# Editing a nanobody against a methyltransferase domain protein

The target is a methyltransferase type 11 domain-containing protein from the TACK group.

Target sequence: MCNIAVIEFFHHYAEVDEFKDKVVLEIGSKYVNGSVRPFIEKFLKPKLYIGIDLEPGLYVDIVTTAEAATNIFGVNRFDVVISTEVIEHVYDWQRVINAIKEVLKPGGYIYI

Starting nanobody, numbered sequentially along the chain: EVQLVESGGGLVQAGGSLRLSCVASGIDISDDRLAWYRQPPGNERDWVATIMDDLTFYADSVKGRFTVSRDNAKNTLYLQMNSLEPEDTATYYCWDNTYVIWGQGTLVTVSS

All structures and binding outcomes here are computed predictions, not measurements.

## 1. Arg33 to Tyr

The starting nanobody is the first template, and changing its CDR1 residue Arg33 to Tyr makes predicted binding far weaker. Arginine forms a salt bridge with target Asp61 and a hydrogen bond to the backbone of target Tyr49, despite the like charge of target Arg37 nearby. The candidate has no reliable modeled pose, plausibly because neutral tyrosine cannot replace that charge pairing.

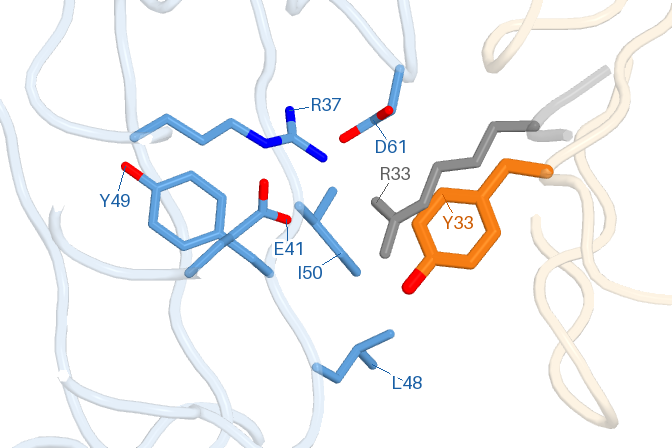
Arg33 to Tyr near target Arg37, Tyr49 and Asp61, with the old side chain gray, the new one orange and target residues blue. Here and below, any dashes link polar atoms that lie close in one sampled model; the discussion ignores those that don't recur across predictions.

## 2. Thr50 to Pro

Editing Thr50 to Pro in CDR2 is predicted to impair binding severely. Threonine hydrogen-bonds to the backbone of target Asp61 and rests against target Ile62. With proline, the binder's placement becomes uncertain. Proline restricts the backbone and lacks an amide hydrogen, so it may distort this part of the nanobody.

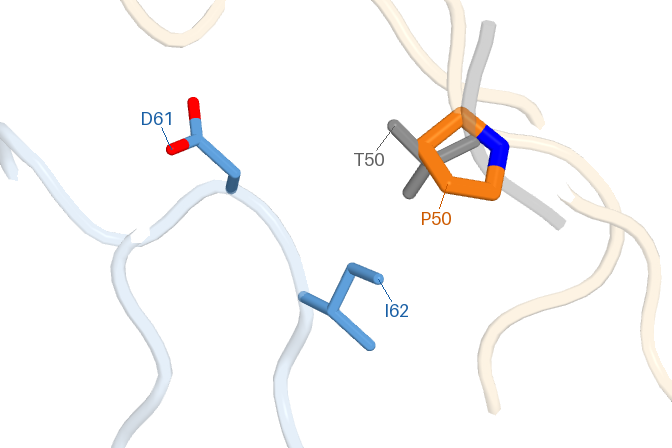
Thr50 to Pro beside target Asp61 and Ile62.

## 3. Val100 to Ile

With Val100 to Ile in CDR3, predicted affinity is about the same, and the template stays. Either side chain lies against target Leu58, so the extra carbon appears to add little. Binder Asn97 gains a hydrogen bond to the backbone of target Val60, without evident benefit.

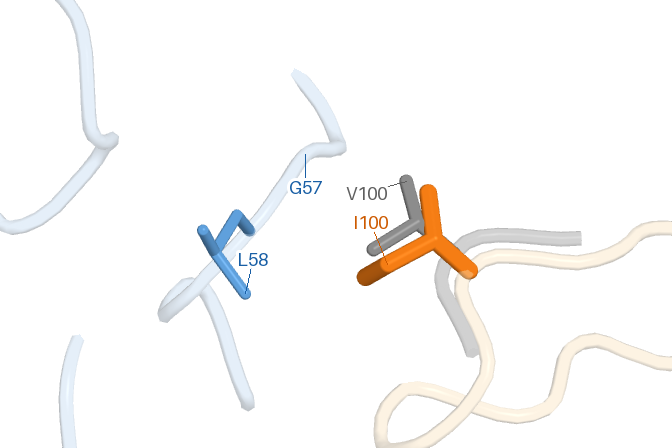
Val100 to Ile beside target Gly57 and Leu58.

## 4. Phe57 to Leu

The candidate carrying Phe57 to Leu in CDR2 ranks worse than the template. The phenyl ring spans a hydrophobic patch formed by target Ile50, Ile62, Ile72 and Phe73, whereas leucine reaches only Phe73. In this template, the reduced coverage probably accounts for the loss.

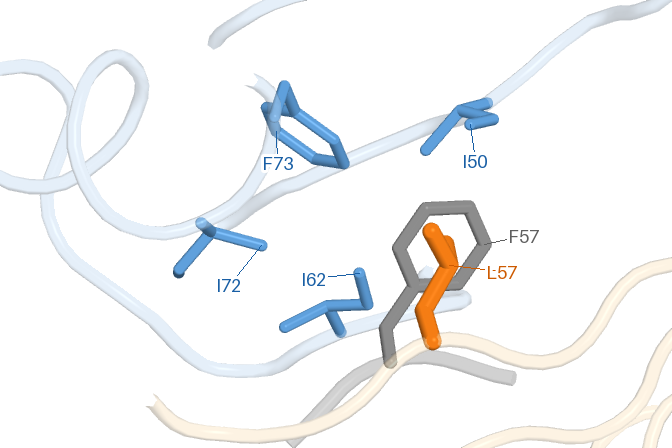
Phe57 to Leu among target Ile50, Ile62, Ile72 and Phe73.

## 5. Asn97 to Leu

Changing Asn97 to Leu in CDR3 leaves predicted binding essentially unchanged, and the edit is not kept. A hydrogen bond to target Asp61 gives way to simple packing against that residue, while binder Trp47 loses contact with target Val63. The asparagine's hydrogen bond therefore seems dispensable.

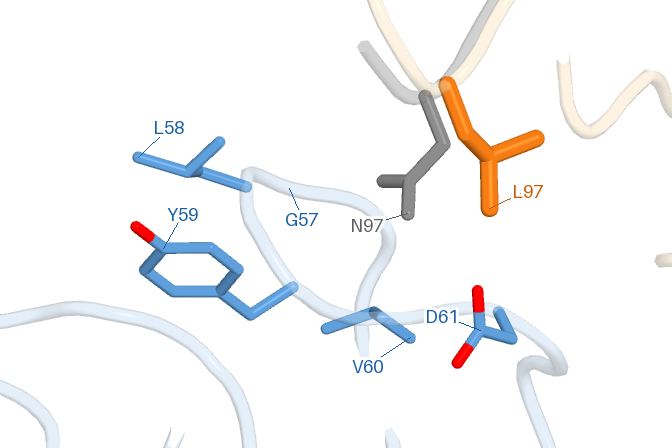
Asn97 to Leu along the target stretch from Gly57 to Asp61.

## 6. Thr50 to Ala

Thr50 to Ala ranks about level with the template, which keeps its threonine. Alanine still touches target Ile62 but gives up the hydrogen bond to the backbone of target Asp61. Elsewhere, binder Met52 gains contact with target Ile62, and binder Asp60 loses its hydrogen bond to target Asn71. This tolerance suggests that proline's penalty comes from more than a missing hydroxyl.

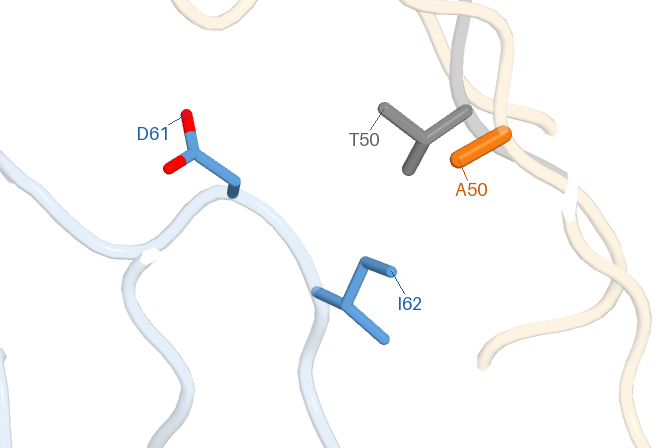
Thr50 to Ala next to target Asp61 and Ile62.

## 7. Thr50 to Gln and Tyr58 to Trp

Pairing Thr50 to Gln with Tyr58 to Trp, both in CDR2, lowers predicted affinity. In the template, Thr50 sits against target Asp61 and Ile62, while Tyr58 only grazes target Ile72. The candidate yields no dependable pose. Both replacements are larger, so crowding is possible, but neither can be singled out.

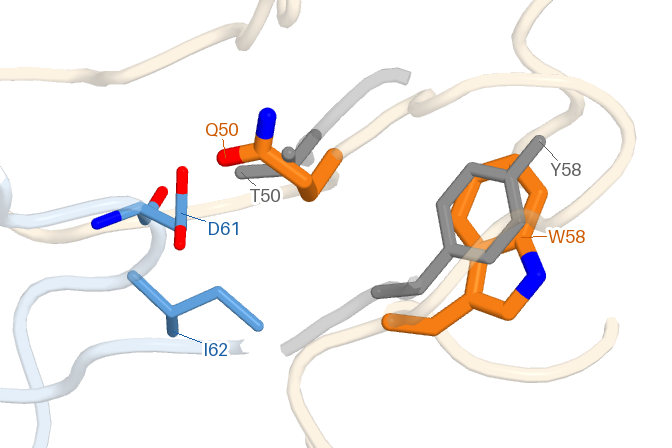
Thr50 to Gln and Tyr58 to Trp, with target Asp61 and Ile62.

## 8. Phe57 to Met and Asn97 to Gly

A candidate with Phe57 to Met and Asn97 to Gly underperforms by a wide margin in silico. It removes both the ring covering the target's hydrophobic patch and the amide bonded to target Asp61, and it cannot be placed with confidence. Lost contacts and added flexibility may both contribute.

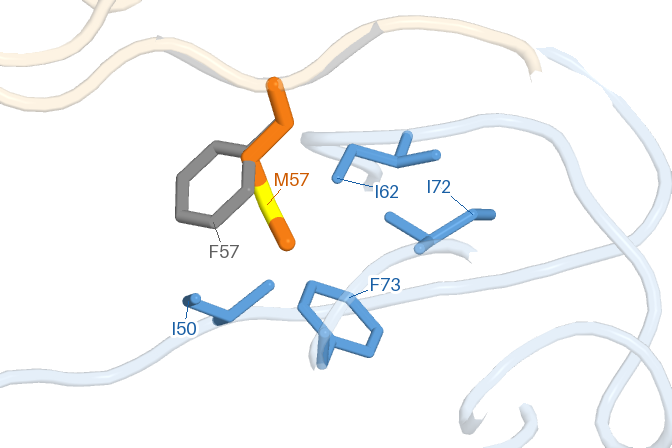
Phe57 to Met, laid onto the template's pose, with target Ile50, Ile62, Ile72 and Phe73.

## 9. Phe57 to Tyr and Asn97 to Thr

Together, Phe57 to Tyr and Asn97 to Thr are predicted to improve binding, and this candidate becomes the template. Tyrosine preserves the ring's contacts with target Ile50, Ile62, Ile72 and Phe73. Threonine drops the hydrogen bond to target Asp61 and merely brushes it and neighboring Val60. These contacts do not explain the gain, which belongs to the pair.

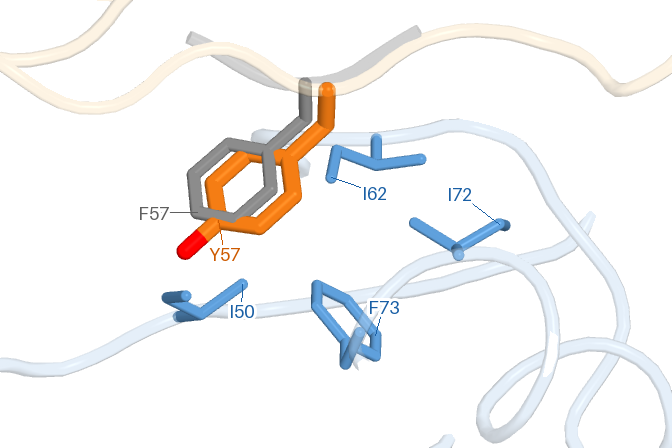
Phe57 to Tyr against target Ile50, Ile62, Ile72 and Phe73.

## 10. Met52 to Ile

Predicted affinity is higher with Met52 to Ile in CDR2, so the edit joins the template. Both residues pack against target Ile50 and Asp61. Since the partners are unchanged, the advantage may lie in a branched, less flexible side chain that has less freedom to lose on binding.

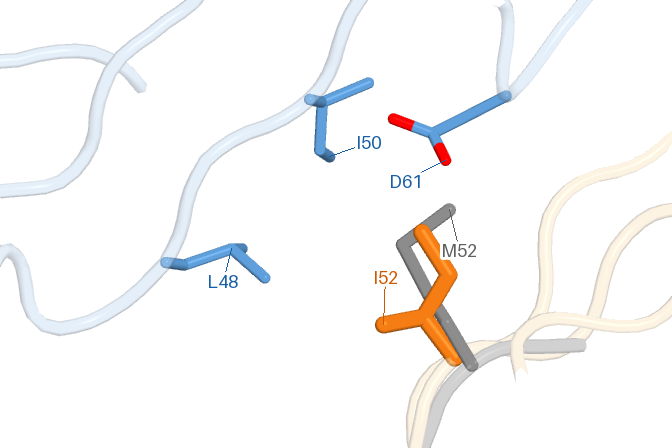
Met52 to Ile near target Leu48, Ile50 and Asp61.

## 11. Trp95 to Leu

Trp95 to Leu in CDR3 outperforms the template in silico and is carried forward. By this stage the tryptophan only skims target Pro56, Gly57 and Val60, and leucine makes no persistent target contact. However, binder framework residue Tyr37 gains a hydrogen bond to the backbone of target Val63. Removing the bulky ring may let the neighboring surface settle more favorably.

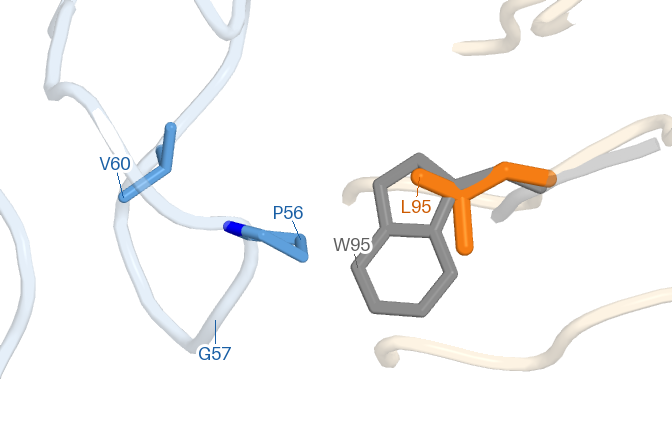
Trp95 to Leu with target Pro56, Gly57 and Val60.

## 12. Asp31 to Asn

Editing Asp31 to Asn in CDR1 makes no appreciable difference to predicted binding, and the template stands. Neither residue holds a lasting contact with the target, which probably explains why removing the charge matters so little.

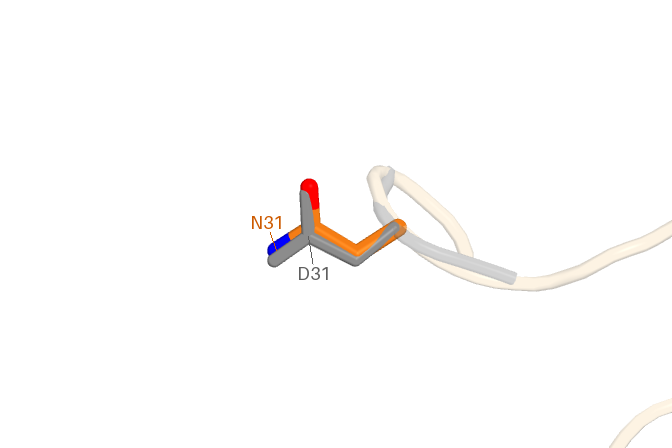
Asp31 to Asn, with no target residue close enough to draw.

## 13. Tyr57 to Leu

The Tyr57 to Leu candidate ranks about the same as the template and is not adopted. Leucine retains target Ile72 and Phe73 but no longer reaches Ile50 or Ile62. Binder Thr50 also loses its packing with target Ile62, as does binder Leu55 with target Leu48. The contacts do not explain why leucine is tolerated here but costly in candidate 4; perhaps the intervening edits reduce reliance on the ring.

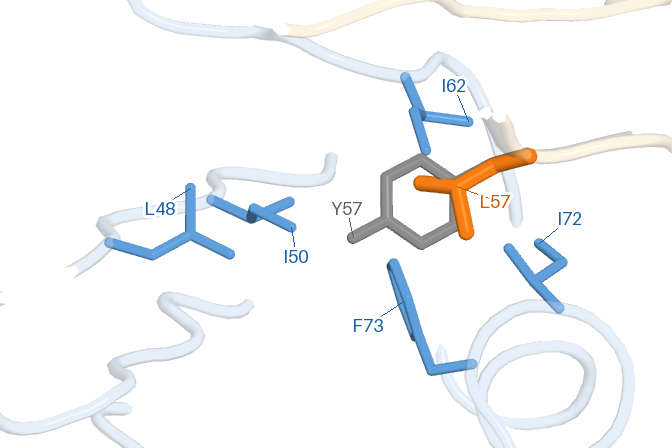
Tyr57 to Leu among target Leu48, Ile50, Ile62, Ile72 and Phe73.

## 14. Thr50 to Asp and Ile52 to Val

Predicted binding is much weaker when Thr50 to Asp is combined with Ile52 to Val. The template's Thr50 meets target Asp61 and Ile62, and its Ile52 leans on target Ile50, but no trustworthy pose emerges for the candidate. A new carboxylate could repel target Asp61, and valine offers less nonpolar surface, though their effects cannot be separated.

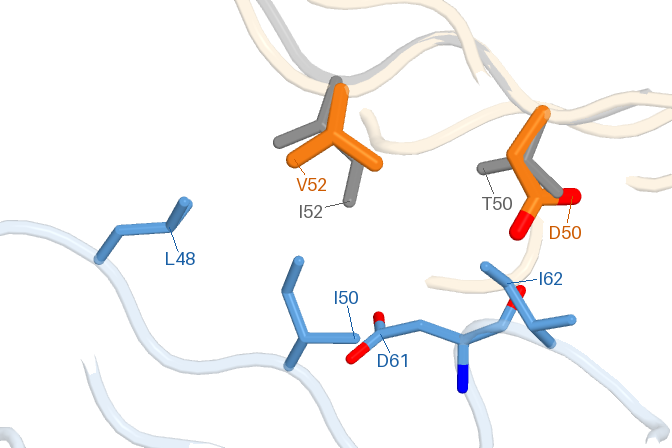
Thr50 to Asp and Ile52 to Val, laid onto the template's pose, with target Ile50, Asp61 and Ile62.

## 15. Tyr57 to Ile and Thr97 to Asn

Combining Tyr57 to Ile with Thr97 to Asn is predicted to impair binding. Isoleucine keeps target Ile62 and Phe73 but loses Ile50 and Ile72, and binder Thr50 and Leu55 again lose their packing. The restored asparagine touches target Asp61 and hydrogen-bonds to the backbone of target Val60. Either edit could be responsible, and a new hydrogen bond evidently does not guarantee a better rank.

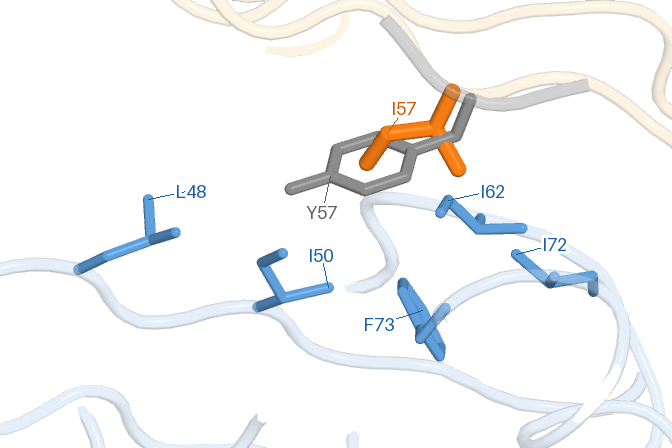
Tyr57 to Ile near target Ile50, Ile62, Ile72 and Phe73.

## 16. Tyr58 to Phe

Predicted affinity holds steady with Tyr58 to Phe, so the template is retained. Either ring makes only glancing contact with target Ile72, suggesting that the hydroxyl matters little. Binder Ile52 picks up packing against target Asp61, which has lapsed in the current template, while binder Tyr37 loses its hydrogen bond to target Val63.

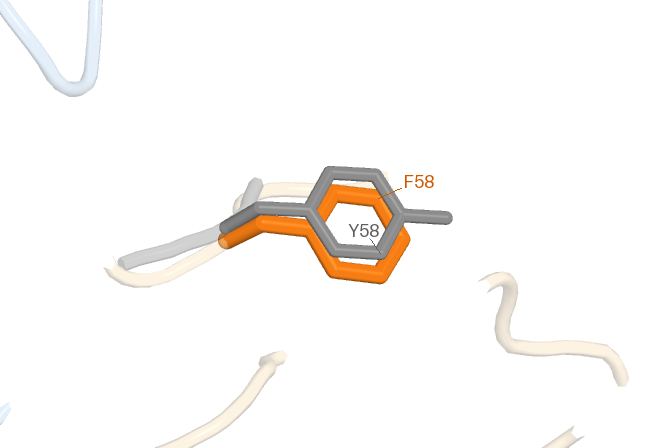
Tyr58 to Phe, with no target residue near enough to be shown.

## 17. Arg33 to Lys

Arg33 to Lys ranks worse than the template. Lysine still lies against target Asp61 and near the positive target Arg37, but both the salt bridge and the hydrogen bond to the backbone of target Tyr49 disappear. Charge alone seems insufficient: arginine's longer reach and broad guanidinium group probably let it engage both partners at once.

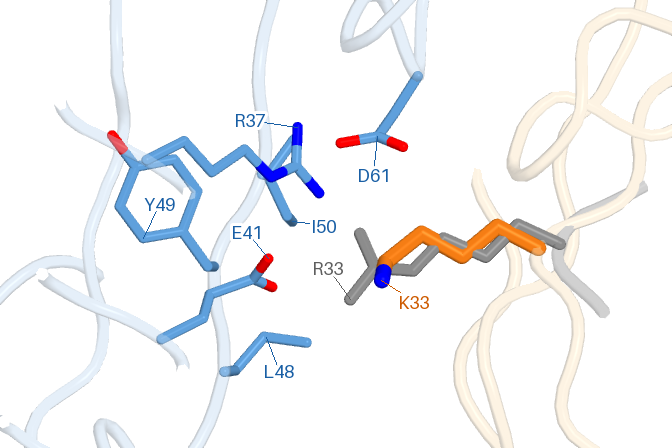
Arg33 to Lys near target Arg37, Tyr49 and Asp61.

## 18. Tyr57 to Phe

Reverting Tyr57 to Phe leaves predicted binding about the same, and tyrosine stays in the template. Both rings cover target Ile50, Ile62, Ile72 and Phe73, so the hydroxyl appears unnecessary. This hints that binder Thr97 matters to the gain in candidate 9, although the template has changed since then.

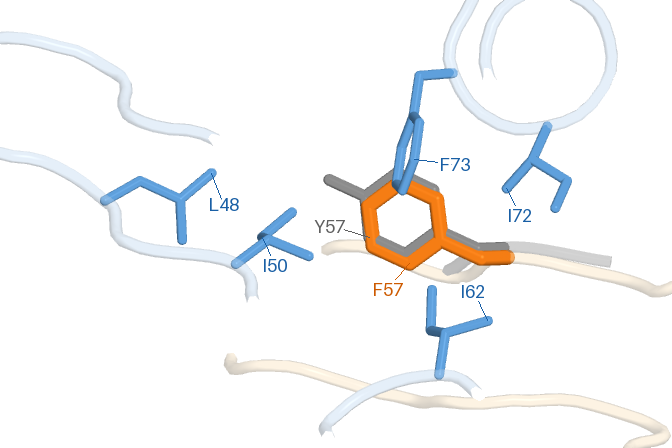
Tyr57 to Phe against target Ile50, Ile62, Ile72 and Phe73.

## 19. Arg33 to Tyr and Thr97 to Leu

With Arg33 to Tyr and Thr97 to Leu, predicted affinity is far lower. The edits remove the arginine linked to target Asp61 and Tyr49 and replace a threonine that lightly touches target Val60 and Asp61. No convincing pose results. Arg33 to Tyr is the likelier cause, since it is similarly damaging alone in candidate 1, whereas Leu97 is tolerated in candidate 5.

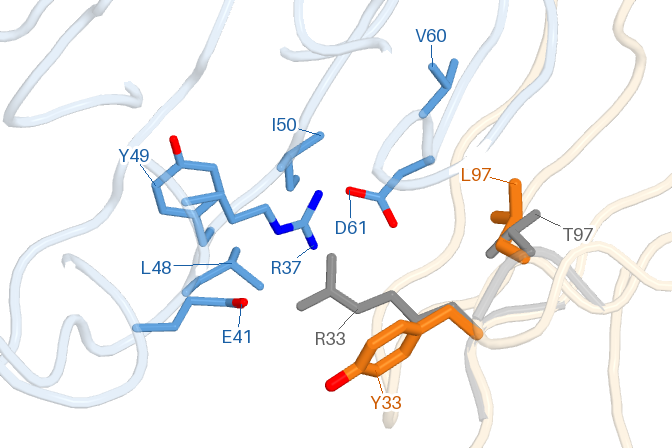
Arg33 to Tyr and Thr97 to Leu, laid onto the template's pose, with target Arg37, Tyr49, Val60 and Asp61.

## What the target wants from a binder

The best design overall is candidate 11, which carries Met52 to Ile, Phe57 to Tyr, Trp95 to Leu and Asn97 to Thr. It ranks far better than the starting nanobody, and its interface is predicted with confidence.

Final nanobody: EVQLVESGGGLVQAGGSLRLSCVASGIDISDDRLAWYRQPPGNERDWVATIIDDLTYYADSVKGRFTVSRDNAKNTLYLQMNSLEPEDTATYYCLDTTYVIWGQGTLVTVSS

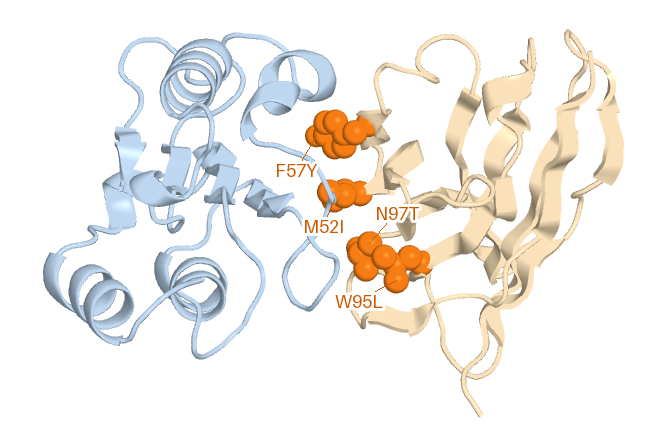
The final complex, with the target pale blue, the binder pale orange and the side chains that differ from the start as orange spheres.

The predictions favor arginine at binder position 33, where it links target Asp61 and the backbone of Tyr49. They also favor hydrophobic coverage of target Ile50, Ile62, Ile72 and Phe73. Tyrosine or phenylalanine at binder position 57 supplies this most dependably, with isoleucine preferred over methionine at 52. Position 50 suits a small, uncharged residue such as threonine or alanine.

In CDR3, leucine is favored over tryptophan at 95, and threonine serves at 97 with little direct contact. Binder Tyr37, Trp47, Leu55, Lys63 and Trp102 complete the modeled interface, but their preferences are untested. The conservative edits at binder positions 31, 58 and 100 make little difference.

The predictions argue against replacing binder Arg33, even with lysine, and against proline at 50. Glutamine and aspartate at 50 are also suspect, though each appears only alongside another edit. Giving up the ring at 57 is a risk that seems to depend on the rest of the binder.